Scientist: A lone tyrosine stands out in this largely helical, alanine-rich site. The target is a DUF4376 domain-containing protein from Gammaproteobacteria, possibly just one domain of it.

The target sequence: MIKWETVKTADDKLAEYIATKNQWLNTERDRLIAAGVDHAGYRYQTAERNIADLMGAIQVAQLAAAAGQQFTTQWLTEDNVTVPMNLQDLAALGAAVAHHKAALVYKCRDHKDAILALESKESIDNYILNITW

The starting minibinder, 69 residues long: DSSDSEESLELFREFFNKNLTSEQVAKFLANEEANSAFYEAISGLSDDDDEGIEAFEEFVEAIAALKSQ

Predicted starting complex, target first:
Amino acid sequence: MIKWETVKTADDKLAEYIATKNQWLNTERDRLIAAGVDHAGYRYQTAERNIADLMGAIQVAQLAAAAGQQFTTQWLTEDNVTVPMNLQDLAALGAAVAHHKAALVYKCRDHKDAILALESKESIDNYILNITW
Amino acid sequence: DSSDSEESLELFREFFNKNLTSEQVAKFLANEEANSAFYEAISGLSDDDDEGIEAFEEFVEAIAALKSQ
């Protein structure tokens, strides 16, 4: 009895290699999202916990505004400087985080599209060697 | 695609260069759709670039709707 093995084409091997690089790109994107954002002369942390805390602060400020009250909190920079922030300030920082994330997501999509158009492992390796964000 | 991304990022920058007041921010976030789009753009739970792009584009659309008032 003859055993038949599945034969991978060159295209199959290239597609597998591309998929590996797409996962690497996802990891780099997420690392850069979490690496902080410059906003209004300070740098703020953007790890998952920092973003969750920021959303919570905005929600509290929204509730205060709905009750006709003002809300101010002390927000911590990456260098442990406190910055007083009201609803406007917190929302502007939230928008800066959204912009930071979106820029990296768009760039990641662009890199994946560029890699998909390449026809060899060597050209993909060269693209990644020279990658910018 | 990349031309759409550049337009969306530029519209976002234009919005915040106008320095919204606390009243304008409160009014924007009081709208249920704008509120949802805002928080989704910040948090985005998807590992998928396309879903992240959709979330940000909805936020940009909410900003554009505010500017047209």
């Amino acid at each position: 009895m003859i055993k038949w093995e599945t034969v991978k084409t060159a295209d199959d091997k290239l597609a597998e290699y591309i998929a590996t690089k797409n996962q690497w790109l996802n990891t780099e994107r997420d690392r850069l999202i979490a690496a902080g954002v410059d906003h209004a002369g300070y740098r703020y942390q953007t790890a998952e916990r920092n973003i969750a805390d920021l959303m919570g602060a905005i929600q509290v400020a929204q509730l205060a505004a709905a009750a006709g009250q003002q809300f101010t909190t002390q927000w911590l920079t990456e260098d442990n400087v406190t910055v007083p922030m009201n609803l406007q300030d917190l929302a502007a920082l939230g928008a800066a985080v959204a912009h930071h994330k979106a820029a990296l997501v768009y760039k990641c999509r662009d890199h994946k599209d560029a890699i998909l158009a390449l026809e060899s492992k060597e050209s993909i390796d060269n693209y990644i060697l020279n990658i910018t964000w | 695609d990349s031309s759409d991304s550049e337009e969306s990022l530029e519209l976002f920058r234009e919005f915040f260069n106008k320095n919204l007041t606390s009243e304008q921010v409160a009014k924007f976030l009081a709208n249920e759709e704008a509120n949802s789009a805002f928080y989704e753009a910040i948090s985005g739970l998807s590992d998928d670039d396309d879903e992240g792009i959709e979330a940000f584009e909805e936020f940009v659309e909410a900003i554009a709707a505010l500017k047209s008032q």

Colleague: That is the target's Tyr106. Every structure and outcome here is computed, so treat each as a plausible guess rather than a measurement.

Scientist: The first change is p.Ala41Val, in the binder's third helix, where alanine grazes the target's Ala98 and Lys101. Is it affinity-enhancing, reducing or neutral?

Colleague: Affinity-reducing, by prediction. Val41 meets Ala98, but the binder's Phe38 and Tyr39 lose contacts with the target. The extra bulk may prop this helix away.

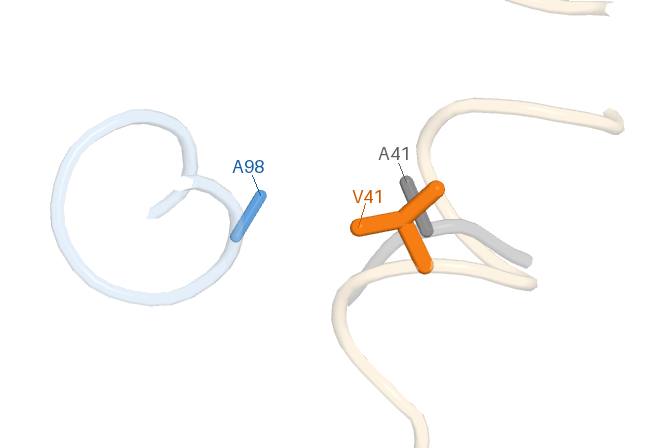
Close-up of p.Ala41Val by target Ala98, with the old side chain gray, the new one orange and the target blue. In every panel, a dashed line is a polar contact in that particular model; the text follows the consensus of the predictions, so the two can differ.

Scientist: In the first helix, binder Phe12 rests against target Ala95 and His99. Does binding rise after p.Phe12Ile?

Colleague: Yes, predicted binding rises, and this design becomes the current lead. Ile12 keeps the Ala95 contact. Its compact, branched shape probably suits that surface better than the ring.

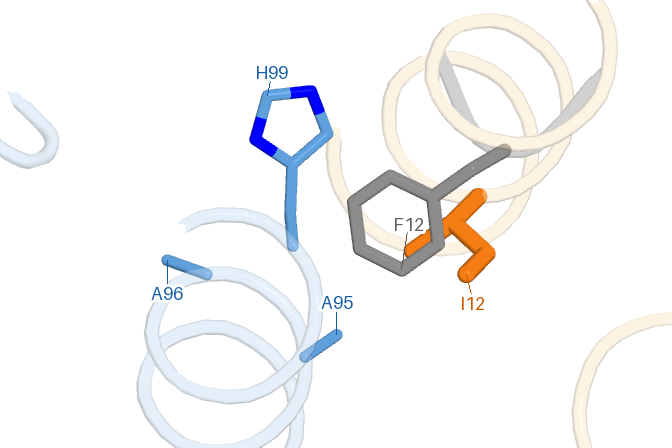
The p.Phe12Ile change beside target Ala95, Ala96 and His99.

Scientist: Next door, binder Arg13 hydrogen-bonds to target His99. Is p.Arg13Gly better or worse than the current lead?

Colleague: Neither; modelled binding looks about equal, so arginine stays. The hydrogen bond goes, but binder Phe16 now reaches His99 and Ala96, which may compensate.

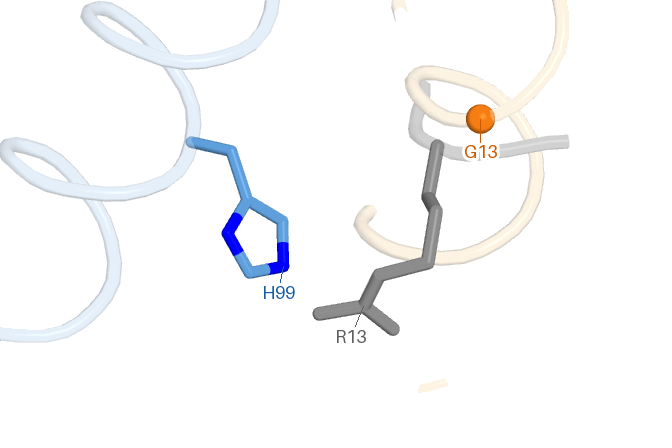
The p.Arg13Gly change beside target His99.

Scientist: How would you categorise p.Phe59Lys? That ring, in the binder's fourth helix, lies against target Ala98.

Colleague: Strongly affinity-reducing in the prediction. Lysine finds no steady partner, the binder shifts, and its first helix loses several contacts. A charged chain is probably a poor substitute in this nonpolar spot.

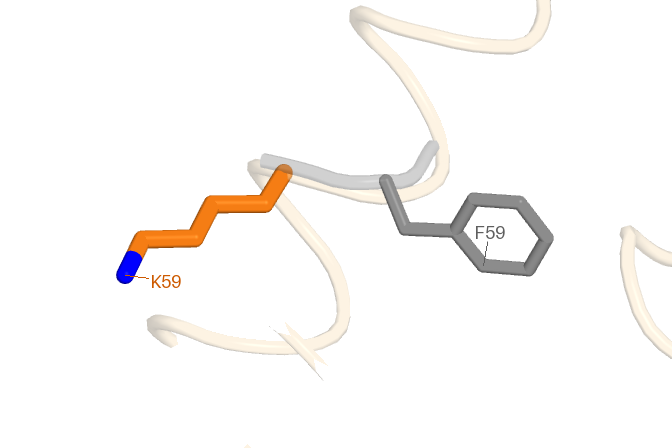
The p.Phe59Lys change, with the old binder laid onto the new pose and no target residue close enough to draw.

Scientist: In the same helix, binder Ile53 covers target Val105 and Tyr106. Does p.Ile53Asn raise binding?

Colleague: No, it is predicted to fall. Asn53 only brushes Val105, and the binder's Gly44 and Asp47 lose backbone hydrogen bonds to the target. A short polar side chain seems unable to cover this hydrophobic patch.

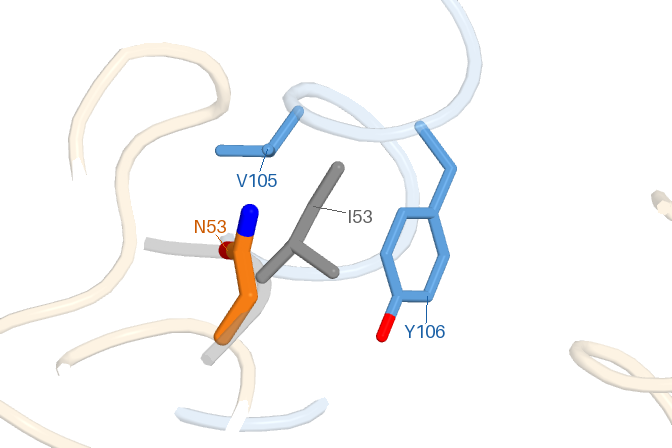
The p.Ile53Asn change beside target Val105 and Tyr106.

Scientist: Binder Ile42, in the third helix, nestles against target Met55 and Gly94, while its backbone hydrogen-bonds to Lys101. Better or worse with p.Ile42Lys?

Colleague: Far worse by prediction, with no reliable placement of the binder. Lysine would presumably bury a charge in a hydrophobic recess, near the target's own positive Lys101.

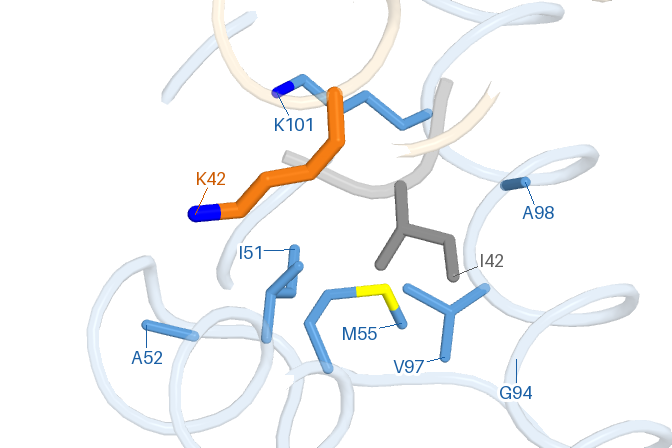
The p.Ile42Lys change among target residues including Met55, Gly94 and Lys101.

Scientist: Back to binder Ile53, over target Val105 and Tyr106. Which category fits p.Ile53Met?

Colleague: Affinity-neutral as modelled, so isoleucine stays. Methionine keeps both contacts and reaches Arg109. Together with the asparagine result, this suggests that a sizeable nonpolar chain matters more here than exact shape.

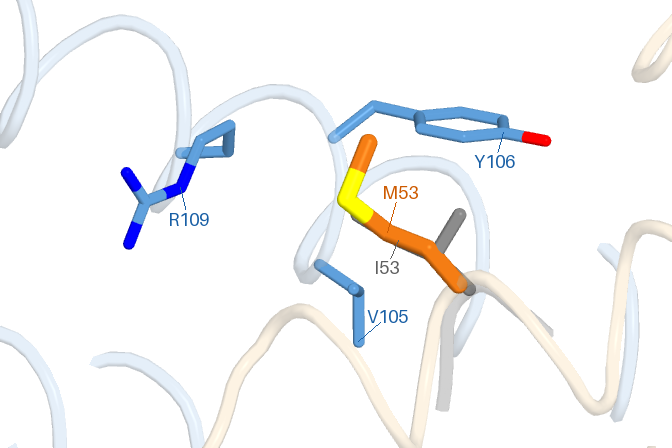
The p.Ile53Met change beside target Val105, Tyr106 and Arg109.

Scientist: Binder Leu20, in the loop after the first helix, makes a backbone hydrogen bond to target Gln88. Does binding rise with p.Leu20Phe?

Colleague: No, predicted binding falls sharply, and no dependable arrangement emerges. Phenylalanine could make the same backbone bond, so perhaps the ring crowds the loop or the nearby target helix.

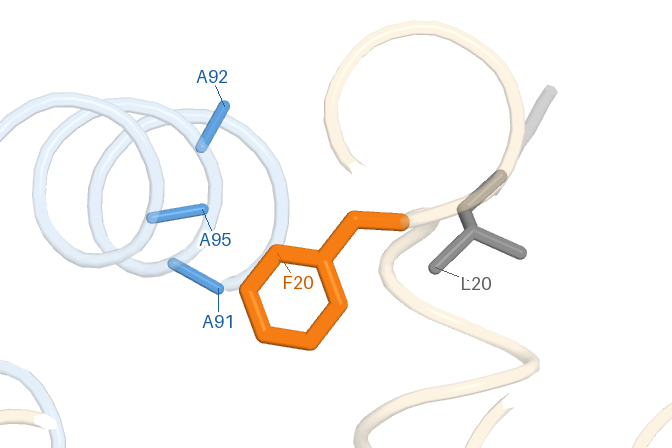
The p.Leu20Phe variant laid onto the earlier design's pose, near target Ala91, Ala92 and Ala95.

Scientist: Binder Asp49 starts the fourth helix, forming salt bridges with target Arg29 and Lys112 and touching Val105, Cys108 and Arg109. Is p.Asp49Tyr better or worse?

Colleague: Worse, the prediction says. Tyr49 lies against Arg109 and hydrogen-bonds to it, but the salt bridges are gone. This positive patch likely prefers a small, negative partner.

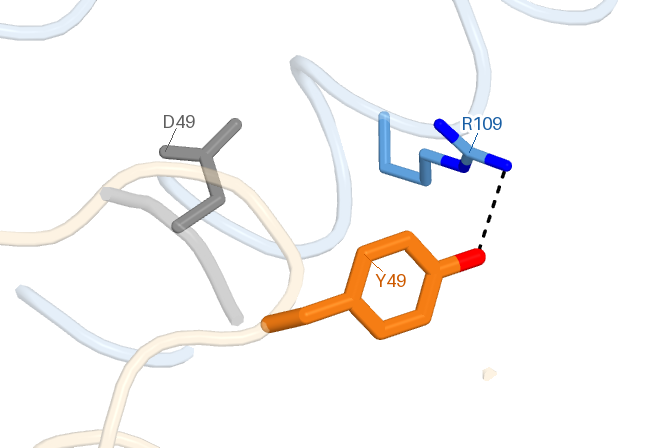
The p.Asp49Tyr change by target Arg109, with the old binder laid onto the new pose.

Scientist: Categorise p.Ser43Lys, at the end of the third helix. The serine touches target Met55, and its backbone hydrogen-bonds to Lys101.

Colleague: Computed to be affinity-neutral, so it is not kept. Lys43 preserves both interactions, though binder Gly44 loses its own bond to Lys101. The new charge can probably point into solvent.

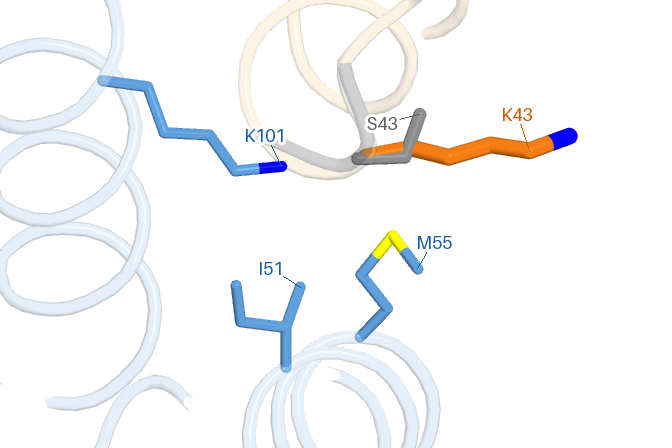
The p.Ser43Lys change near target Ile51, Met55 and Lys101.

Scientist: Binder Phe16, in the first helix, sits against target Ala91 and Ala95. Does binding rise after p.Phe16Ala?

Colleague: Yes, it is predicted to rise, and this becomes the current lead, with Ile12 retained. Ala16 meets Ala95 and Ala96, while binder Phe15 settles onto Ala91 and Ala95, and binder Ile12 reaches Ala98. Some contacts elsewhere go, but removing the ring seems to let the two helices sit closer.

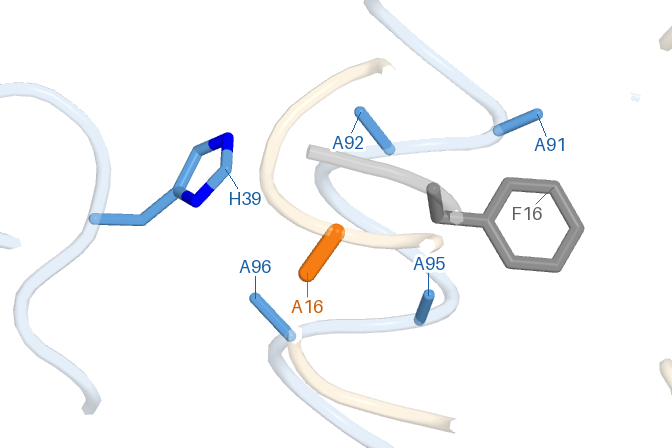
The p.Phe16Ala change near target His39, Ala91, Ala92, Ala95 and Ala96.

Scientist: Binder Glu40, in the third helix, has no lasting contact with the target. Better or worse with p.Glu40Arg?

Colleague: Neither; expected binding is about equal, and glutamate stays. Arginine finds no partner either, so the charge here probably matters little.

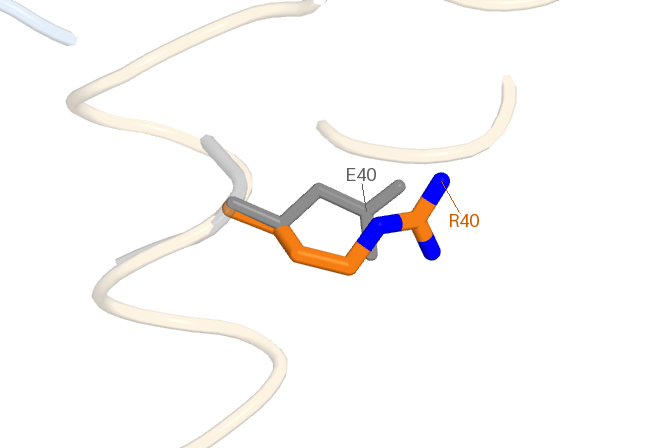
The p.Glu40Arg change, with no target residue close enough to draw.

Scientist: What category is p.Ser22Leu? This serine, early in the second helix, skims target Asn86, Leu87 and Gln88.

Colleague: Strongly affinity-reducing, as modelled. The binder docks differently, with Leu22 against Ala95. The original position may have room only for something small or polar.

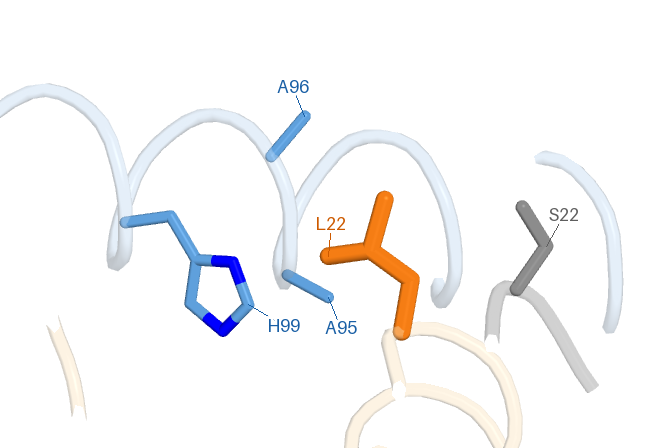
The p.Ser22Leu change near target Ala95, Ala96 and His99, with the old binder laid onto the new pose.

Scientist: Binder Phe15, in the first helix, now covers target Ala91 and Ala95. Does p.Phe15Trp raise binding?

Colleague: No, the prediction drops steeply. Trp15 keeps Ala95 but loses Ala91, and binder Lys18 comes away from target Gln88. The larger ring may spoil the close approach of the helices.

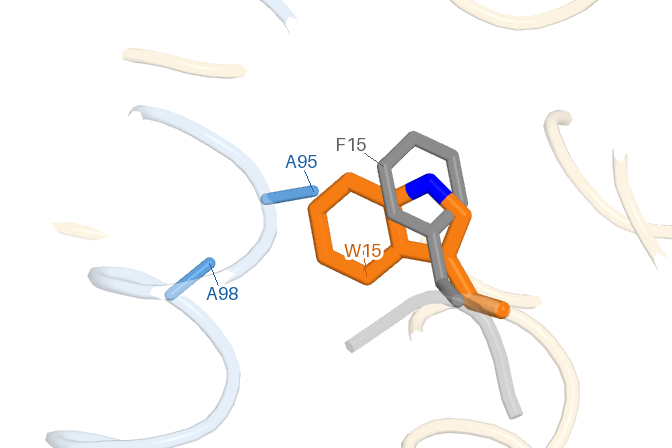
The p.Phe15Trp change near target Ala95 and Ala98, with the old binder laid onto the new pose.

Scientist: In the current lead, binder Ile12 contacts target Ala95, Ala98 and His99. Is p.Ile12Leu better or worse?

Colleague: Much worse, by prediction. Leucine keeps Ala98 and His99 but loses Ala95. The two are isomers, so branching next to the backbone may be what fits, though one lost contact hardly explains so large a drop.

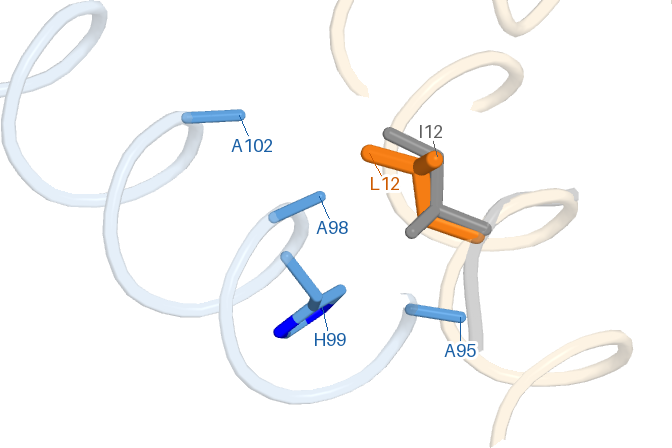
The p.Ile12Leu change beside target Ala95, Ala98, His99 and Ala102.

Scientist: Binder Phe59, in the fourth helix, now only grazes target Ala98. How do you class p.Phe59Trp?

Colleague: As strongly affinity-reducing in the model, which cannot place the binder with confidence. Tryptophan is aromatic too, so the trouble may be its size.

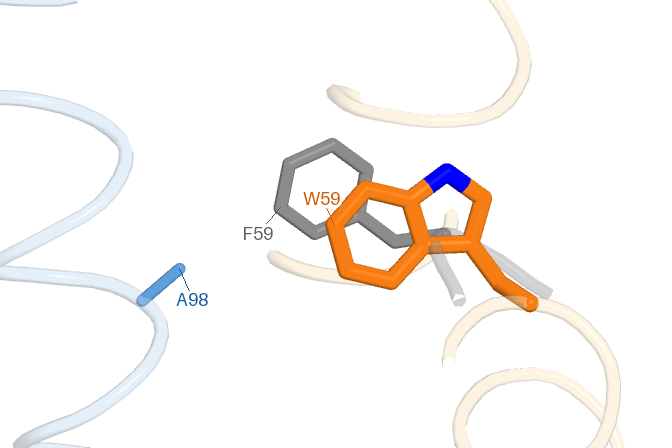
The p.Phe59Trp change beside target Ala98.

Scientist: And does binding rise when that same ring, by target Ala98, is removed with p.Phe59Ala?

Colleague: No, predicted binding falls a long way. Ala59 has no steady target contact, and the binder sits differently. Since lysine, tryptophan and alanine all fare badly at a position with so little target contact, I infer that Phe59 supports the binder's own core.

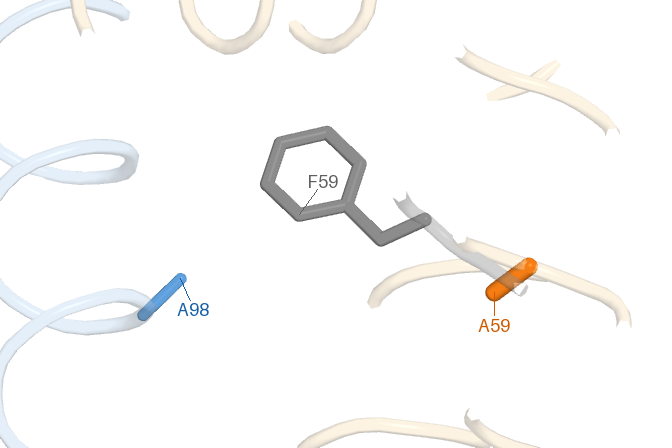
The p.Phe59Ala change beside target Ala98.

Scientist: Binder Gly44, in the loop after the third helix, lightly touches target Lys101. Better or worse with p.Gly44Gln?

Colleague: Far worse, as computed. Glutamine makes no lasting contact, and the binder adopts another orientation. The turn may need backbone angles that glycine reaches most easily.

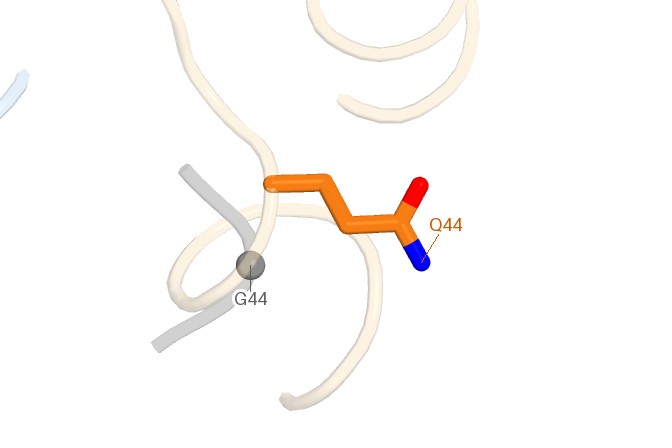
The p.Gly44Gln change, with no target residue close enough to draw.

Scientist: Binder Gly52, in the fourth helix, has no steady target partner. Categorise p.Gly52Thr.

Colleague: Affinity-neutral by prediction, so glycine stays. Thr52 reaches Val105, and binder Gly44 regains its backbone bond to Lys101. There seems to be room here, but the added contacts bring no clear gain.

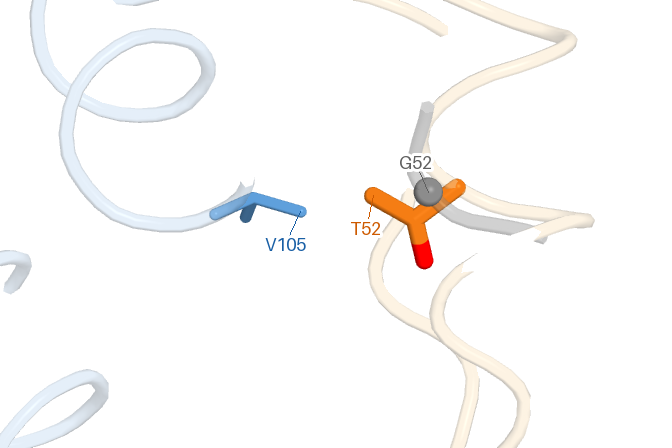
The p.Gly52Thr change beside target Val105.

Scientist: So which design is best overall?

Colleague: The one carrying p.Phe12Ile+p.Phe16Ala. It is predicted to bind far better than the starting design, with a confidently modelled interface.

Its sequence: DSSDSEESLELIREFANKNLTSEQVAKFLANEEANSAFYEAISGLSDDDDEGIEAFEEFVEAIAALKSQ

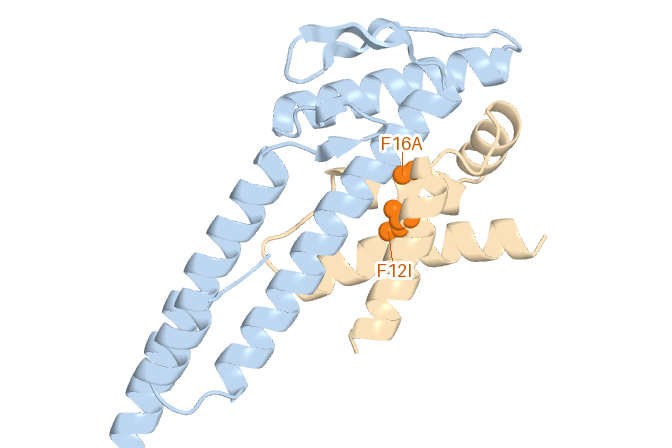
The final complex, with the target pale blue, the binder pale orange and the side chains that differ from the start as orange spheres.

Scientist: What does this target want from a binder?

Colleague: The predictions favor a close, nonpolar fit along the target's alanine-rich helix, from Ala91 to His99. In the binder, that means isoleucine at 12, phenylalanine at 15 and a small residue at 16. They also favor hydrophobic Ile42 against target Met55 and Gly94, isoleucine or methionine at 53 over target Val105 and Tyr106, and acidic Asp49 between target Arg29 and Lys112.

The binder's Leu9, Phe38, Tyr39 and Phe56 add broad modelled contact, and its Lys18 pairs with target Asp89, but their importance is untested. Binder positions 13, 40, 43 and 52 each tolerate the change tried.

The predictions favor keeping the binder's Leu20, Gly44 and Phe59, probably for its own shape. They argue against extra bulk at 15, 22 or 41, a charge at 42, a short polar residue at 53, and even so mild a swap as leucine at 12.